User: The target is a LytTR family transcriptional regulator DNA-binding domain-containing protein from Flavobacterium, and the binder is an antibody Fv.

Target: MKKKYFLVKNLGVYQDALLQHHFFRIHHSYIINVKKIVKIKKKGELYCELSSGVLIPVAKRRQEAFLNYLQ

Starting design: VH: EVQLVESGGGLIQPGGSLRLSCAASGLTVSNYNMHWVRQAPGKGLEWVSVLESNGNTYYADSVKGRFTISRNNSKNTLYLQMNSLRAEDTAIYYCAREKVYNLSSWGQGTLVTVSS VL: DIQMTQSPSSVSASVGDRVTITCRASQGINDKVAWYQQKPGKAPQLLIYAASMLRSGVPPRFSGSGSGTDFTLTITSLQPEDFASYYCQQMDDNSRVTFGGGTKVEIK

Predicted structure:
Amino acid sequence: MKKKYFLVKNLGVYQDALLQHHFFRIHHSYIINVKKIVKIKKKGELYCELSSGVLIPVAKRRQEAFLNYLQ
Amino acid sequence: EVQLVESGGGLIQPGGSLRLSCAASGLTVSNYNMHWVRQAPGKGLEWVSVLESNGNTYYADSVKGRFTISRNNSKNTLYLQMNSLRAEDTAIYYCAREKVYNLSSWGQGTLVTVSS
Amino acid sequence: DIQMTQSPSSVSASVGDRVTITCRASQGINDKVAWYQQKPGKAPQLLIYAASMLRSGVPPRFSGSGSGTDFTLTITSLQPEDFASYYCQQMDDNSRVTFGGGTKVEIK
Repeated sequence: MKKKYFLVKNLGVYQDALLQHHFFRIHHSYIINVKKIVKIKKKGELYCELSSGVLIPVAKRRQEAFLNYLQ
Repeated sequence: EVQLVESGGGLIQPGGSLRLSCAASGLTVSNYNMHWVRQAPGKGLEWVSVLESNGNTYYADSVKGRFTISRNNSKNTLYLQMNSLRAEDTAIYYCAREKVYNLSSWGQGTLVTVSS
Repeated sequence: DIQMTQSPSSVSASVGDRVTITCRASQGINDKVAWYQQKPGKAPQLLIYAASMLRSGVPPRFSGSGSGTDFTLTITSLQPEDFASYYCQQMDDNSRVTFGGGTKVEIK
């Protein structure tokens, strides 16, 4: 499920709450629930396959933070 | 830098009790699911218990009813209260911090020996 | 609980050899598998997470593969520091954590 999220007043507060509930923004257009990832694929670039079968790319600038979150 | 330091192990007779501590630095214990894993001498890893960030607890069947996992948030410390100890509880006990479907950080362990 | 059947229990190998270790889950667990390396007298260390992702700092001679029930850890050119015990672990949402029985990789 992809959604665009509009800017909130206090990004820091929302980011902490989302991370505690396992939501991570992996792309400018996508926030995903990392507990719904069924496979992480690396074909030059990093992709997350969700339970729906959808493949979502991890934006290059977000890859380091995303991988640090997972491990 | 994440550090987990276990303490409280020692030699105890069967039927005795011990409380293990896992002092954490570089992470806030209450923000993570925290685990105890043990390893009997010469044997493999055996999962013991988890205390989830939401407060839920789960135990291996081999310890359920005898062991209690808890934390003290002001001391940033995880505990394992072990009662009615048996010889088969002899092991090195590790605490570990869960990331996403993995145990990313481990302490160096504390040895519990249960012997007459 | 989901059981992880790990094989072999031990392997004797030489520096430079390719070593393959397998784990089979008793039911599908997607990629919710981690692999740990444990050297004698030391705590386990995370090696691979999400079945195939190398932990930061892990040499590229290590690789993980699999999804569903069958998982493999491969060392493509065994080095002296790789002689250790290796454990797979599942963390499926509907099971308590279980480890495989372990694989001791020994010098031939």

How does the design sit?

Model: Every structure and binding effect here is computed, not measured. Numbering is sequential along each chain, and binder residues are marked heavy or light.

In CDR-H3, heavy V100 rests against target V34, Y69 and L70, while heavy K99, Y101 and N102 hydrogen-bond to the target backbone. Light N30 and D31 lie along the target strand around V38. Light M53 touches target I40 and L46, and light Y49 and S56 meet the target's last residue, Q71.

User: The first round makes heavy N102Q, light D31N and light K32W. Heavy N102 bonds to target L70's backbone, light D31 contacts target V38, K39 and I40, and light K32 has no steady partner. Is this variant predicted to bind less well than the start?

Model: No, better binding is predicted. Heavy Q102 keeps the L70 bond, and light N31 bonds only to V38. Light W32 packs against target I37 and L70 and bonds to I37's backbone. A large ring plausibly suits this hydrophobic surface, though no mutation is isolated. This becomes the parent, the best design so far, on which further mutations are made.

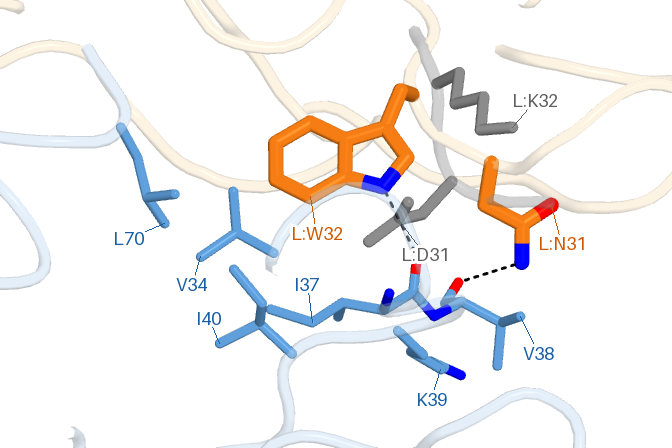
Light D31N and K32W near target I37, V38 and L70, with old side chains gray, new ones orange and target residues blue. In every panel, a dashed line is a polar contact in that particular model; the text counts only contacts that most of the models share.

User: Next come heavy Q102N, light N31W and light W32V, at positions bonding to the target backbone at L70, V38 and I37 respectively. What happens to binding?

Model: It is predicted to weaken, so the parent stays. Heavy N102 keeps its bond, but light W31 finds no steady contact and light V32 only grazes I37. Tryptophan's value seems to depend on its position.

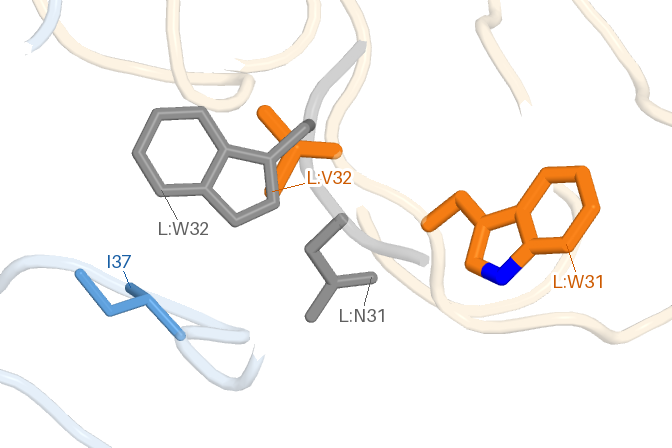
Light N31W and W32V near target I37, with the old binder laid onto the new pose.

User: In the parent, light M53 touches only target I40. How does light M53F alter recognition?

Model: Predicted recognition improves, and this is the new parent. The ring reaches target I40, L46 and L67 together, probably filling that hydrophobic patch better than flexible methionine. Light N31 also pairs backbone to backbone with target V38.

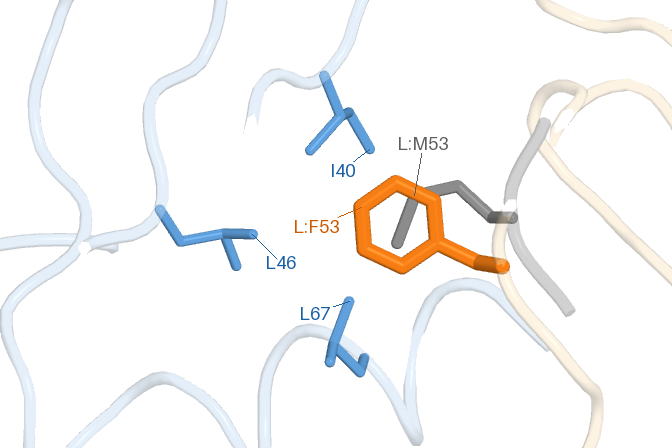
Light M53F beside target I40, L46 and L67.

User: Light Y49, in the framework, lies against target L70 and Q71 and hydrogen-bonds to Q71. Is binding gained or reduced with light Y49N?

Model: Greatly reduced in the prediction, and no reliable pose emerges. Asparagine can hydrogen-bond, but presumably lacks the ring's reach and packing surface. The tyrosine stays.

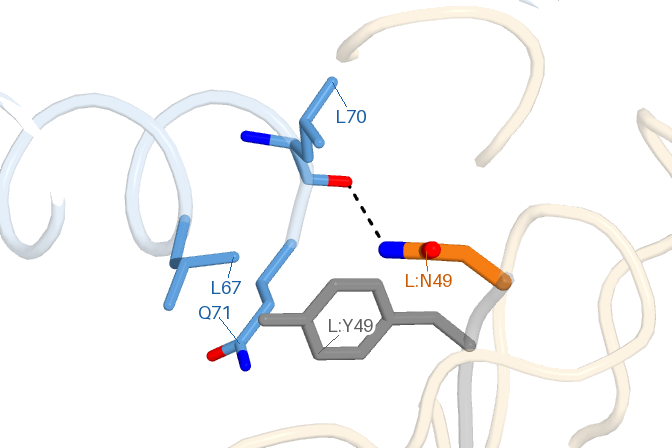
Light Y49N near target L67, L70 and Q71.

User: Heavy S104 and light R55 graze target Q71, and light L54 has no steady contact. Is a variant with heavy S104T, light L54V and light R55I expected to bind less well than the parent?

Model: Yes, weaker binding is predicted, and the mutations are dropped. Heavy T104 and light I55 both pack against Q71, while light V54 stays clear. The contacts don't explain the decline.

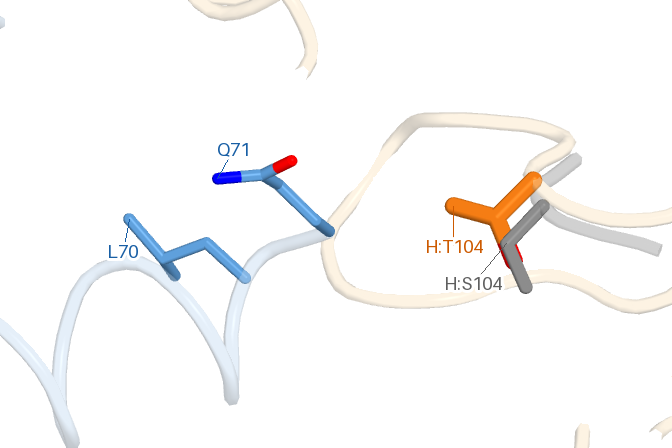
Heavy S104T near target L70 and Q71.

User: Heavy Q102 bonds to target L70, with heavy S104 and light R55 at the edge of Q71. What happens with heavy Q102N, heavy S104D and light R55I?

Model: Modelled binding gets weaker, so the parent holds. The L70 bond survives, heavy D104 only brushes Q71, and light I55 packs against it. R55I is shared with the previous round, but its effect is never isolated.

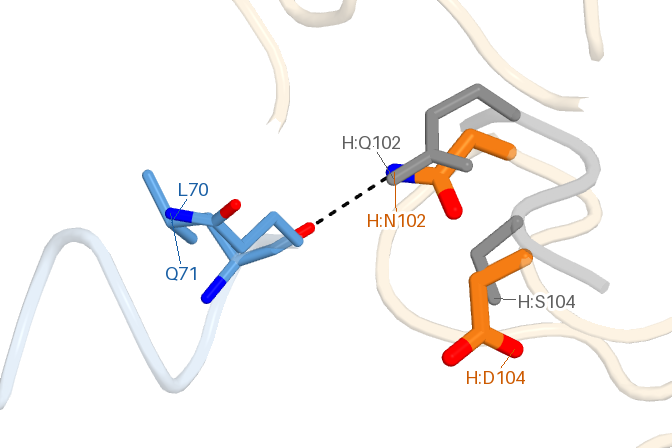
Heavy Q102N and S104D near target L70 and Q71.

User: Heavy V100 touches target V34 and L70, light Y49 holds L70 and Q71, and light L54 is free. How do heavy V100E, light Y49K and light L54F alter recognition?

Model: Predicted recognition worsens sharply, with no dependable pose, and the variant is discarded. Placing charges against hydrophobic residues is probably costly, though losing the tyrosine might suffice.

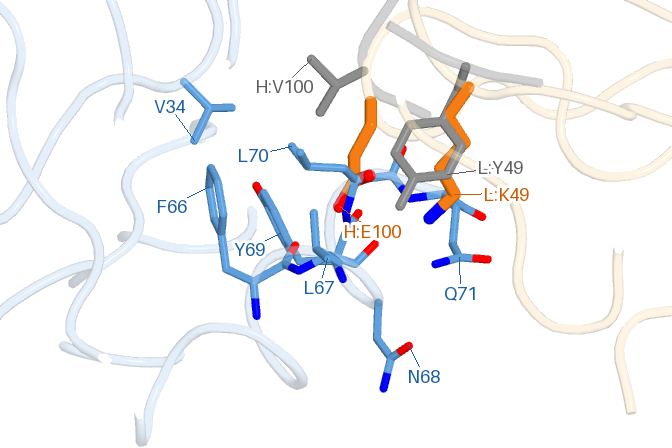
Heavy V100E and light Y49K near target V34, L70 and Q71, with the variant laid onto the earlier pose.

User: Heavy Y101 packs against target K35 and bonds to its backbone, heavy N56 has no steady contact, and light R55 skims Q71. Is binding gained or reduced with heavy N56K, heavy Y101K and light R55K?

Model: Computed binding is reduced, leaving the parent in place. Heavy K56 and K101 find no steady partner, and light K55 still skims Q71. A salt bridge from heavy E98 to K35 also disappears, perhaps because the new lysine at heavy 101 repels K35.

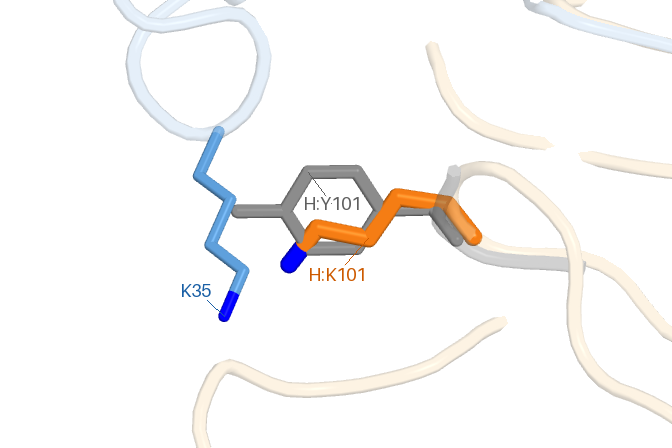
Heavy Y101K near target K35.

User: Heavy E98 makes that salt bridge in the parent. Is weaker binding predicted for heavy E98K?

Model: Yes, much weaker binding is predicted, so the glutamate stays. The lysine makes no steady contact, and light W32 and Y49 lose contacts at target L70 and Q71. Reversing the charge facing K35 apparently unsettles the wider interface.

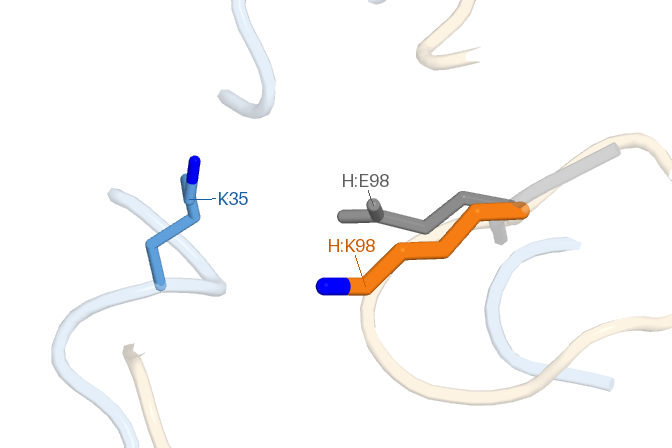
Heavy E98K near target K35.

User: Heavy V100 touches target V34 and L70, light N31 lies along V38 and K39, and light F53 covers I40, L46 and L67. What happens with heavy V100L, light N31L and light F53W?

Model: Predicted binding falls steeply, no pose is trustworthy, and the parent remains. Larger side chains may crowd snug sites, but the cause can't be assigned.

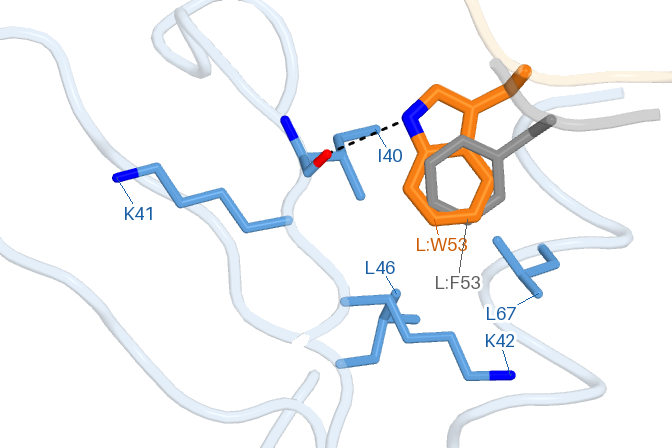
Light F53W near target I40, L46 and L67.

User: Heavy L103 has no steady contact, light N30 touches target V38, and light S56 bonds to Q71 through backbone and side chain. How do heavy L103I, light N30T and light S56T alter recognition?

Model: Recognition is predicted to improve, making this the parent. Both threonines keep the existing contacts, and heavy I103 stays off the target. Heavy K99 gains bonds to the backbone of target N68 and Q71, and heavy V100 regains Y69, while heavy Q102 loses its L70 bond. The branched side chains may steady the loops, but none can be credited individually.

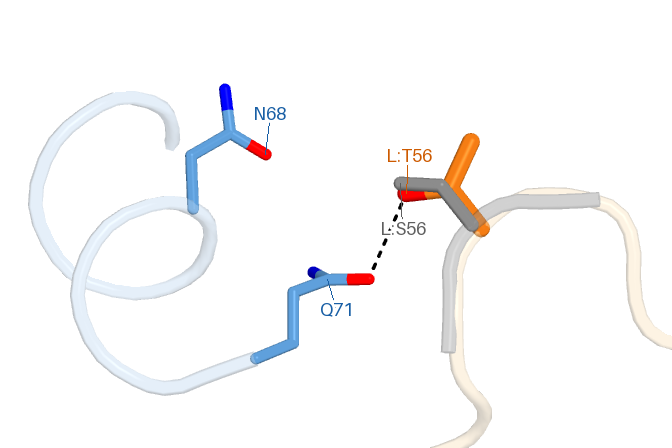
Light S56T near target N68 and Q71.

User: Heavy S53 is free, light F53 covers the target's I40 patch, and light T56 bonds to Q71. Is binding gained or reduced with heavy S53D, light F53I and light T56S?

Model: Heavily reduced, by prediction, so none is kept. Heavy D53 grazes target Q20 and H22, and light S56 retains both bonds. Light I53 reaches I40 and L67 but misses target L46, so thinner coverage may contribute.

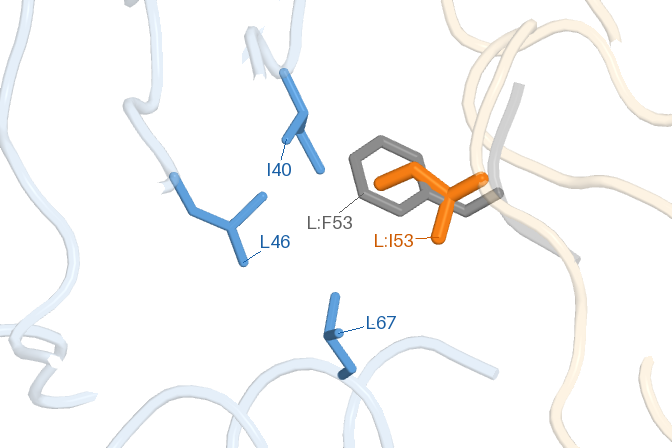
Light F53I beside target I40, L46 and L67.

User: Heavy Y101 still packs and bonds at target K35. Is the heavy Y101R variant expected to bind less well than the parent?

Model: Yes, weaker binding is predicted, and tyrosine stays. Arginine keeps both contacts, yet heavy E98 loses its salt bridge and heavy K99 loses its bonds to target Y69 and Q71. As with lysine here, positive charge seems to disturb the pairing with K35.

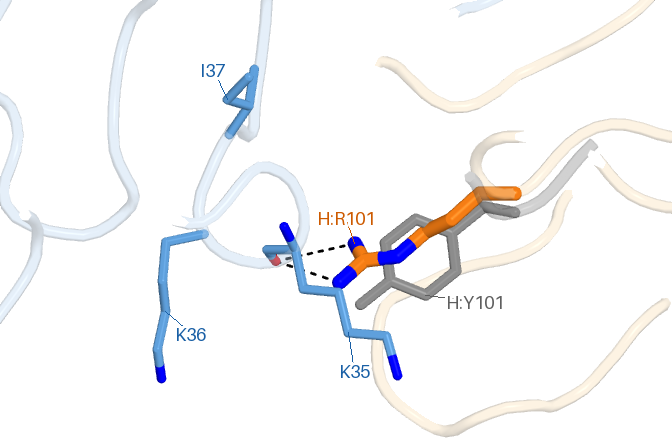
Heavy Y101R near target K35, K36 and I37.

User: Heavy S104 grazes target Q71, light T56 bonds to it, and light F53 sits on I40, L46 and L67. What happens with heavy S104F, light F53P and light T56I?

Model: Modelled binding gets far weaker, without a credible pose, and the parent is unchanged. Proline removes the aromatic ring and constrains the backbone, while isoleucine lacks threonine's hydroxyl. Either could matter, as could the bulk at heavy 104.

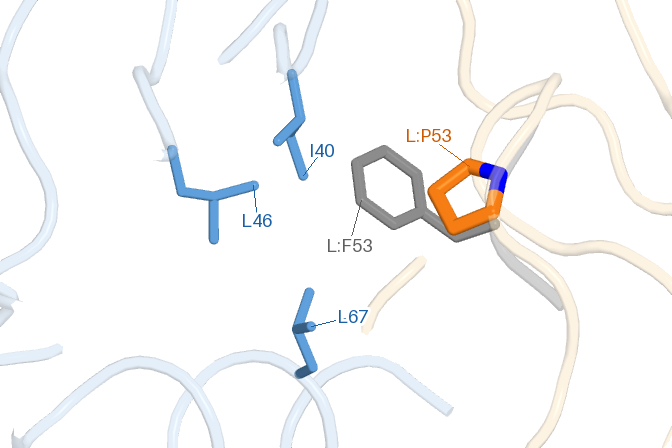
Light F53P near target I40, L46 and L67, with the variant laid onto the earlier pose.

User: Heavy E98 and Y101 hold target K35, and light N31 pairs with V38. How do heavy E98Q, heavy Y101Q and light N31Y alter recognition?

Model: Computed recognition is much worse, so they are set aside. Heavy Q98 loses the salt bridge, and heavy Q101 touches K35 without bonding. Light Y31 packs against target I37 and V38 but gives up the backbone pairing. The new packing probably can't replace those polar links.

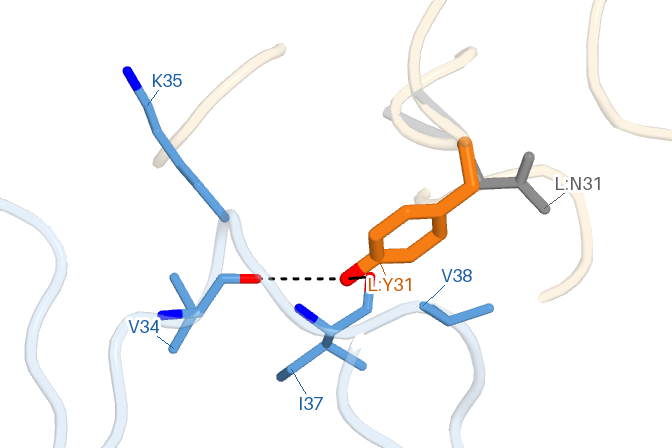
Light N31Y near target I37 and V38, with the old binder laid onto the new pose.

User: Heavy Y101 meets target K35, light N31 meets V38 and K39, and light F53 meets I40, L46 and L67. Is binding gained or reduced with heavy Y101K, light N31S and light F53I?

Model: A large reduction is predicted, and the parent stands. Light S31 preserves its contacts, but heavy K101 only brushes K35 and light I53 reaches just I40. Those two losses are the likelier causes.

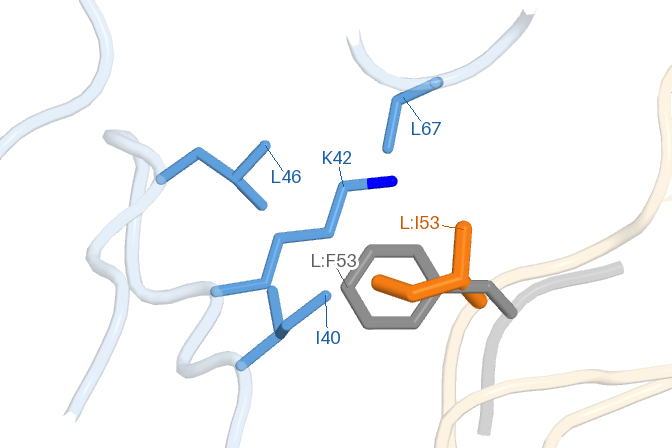
Light F53I near target I40, K42, L46 and L67.

User: Heavy N33 grazes target K35, light T30 touches V38, and light F53 occupies its hydrophobic patch. Is weaker binding predicted with heavy N33D, light T30V and light F53E?

Model: Yes, far weaker binding is predicted, and nothing carries forward. Light V30 keeps V38, and heavy D33 and light E53 form salt bridges with target K35 and K42 respectively. These apparently don't repay the ring's lost packing.

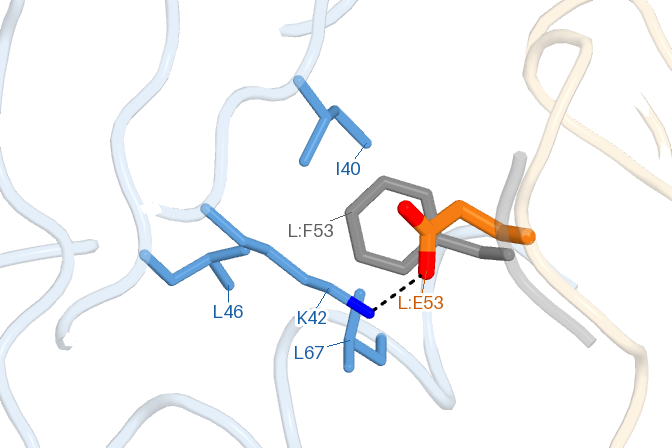
Light F53E near target I40, K42, L46 and L67.

User: Light N31 lies along target V38 and K39, light Y49 holds L70 and Q71, and light S95 skims K35. What happens with light N31D, Y49T and S95D?

Model: Predicted binding drops sharply, so the parent stays. Light D31 adds a bond to target I40's backbone and a salt bridge with K41, and light D95 still skims K35. Light T49 hardly reaches L70 or Q71, the likeliest cause given the Y49N result.

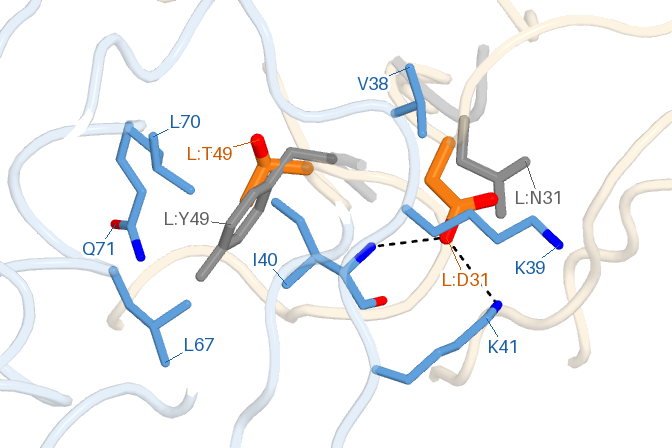
Light N31D and Y49T near target V38, I40, K41, L70 and Q71.

User: Which design is best overall?

Model: The one from round eleven, carrying heavy N102Q and L103I with light N30T, D31N, K32W, M53F and S56T. It is predicted to bind far better than the start, with moderate confidence in its interface.

Final design: VH: EVQLVESGGGLIQPGGSLRLSCAASGLTVSNYNMHWVRQAPGKGLEWVSVLESNGNTYYADSVKGRFTISRNNSKNTLYLQMNSLRAEDTAIYYCAREKVYQISSWGQGTLVTVSS VL: DIQMTQSPSSVSASVGDRVTITCRASQGITNWVAWYQQKPGKAPQLLIYAASFLRTGVPPRFSGSGSGTDFTLTITSLQPEDFASYYCQQMDDNSRVTFGGGTKVEIK

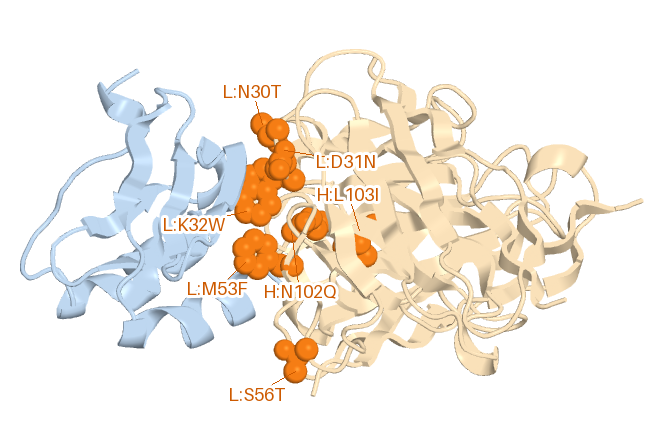
The final complex, target pale blue and binder pale orange, with side chains that differ from the start as orange spheres.

User: What does this target want from a binder?

Model: The predictions favor aromatic rings on its hydrophobic surface: phenylalanine at light 53 over target I40, L46 and L67, tyrosine at light 49 against L70 and Q71, and, on less direct evidence, tryptophan at light 32 against I37, I40 and L70. At target K35 they favor glutamate at heavy 98 and tyrosine at heavy 101.

Around these, the best design uses compact valine at heavy 100, a small polar residue at light 31 for backbone pairing with target V38, and hydrogen bonds from heavy K99 and light T56 to the target's last residues.

The predictions disfavor positive charge at heavy 98 or 101, losing the ring at light 49, and trading hydrophobic packing for salt bridges. Bulk at light 31 also appears only in designs predicted to bind less well.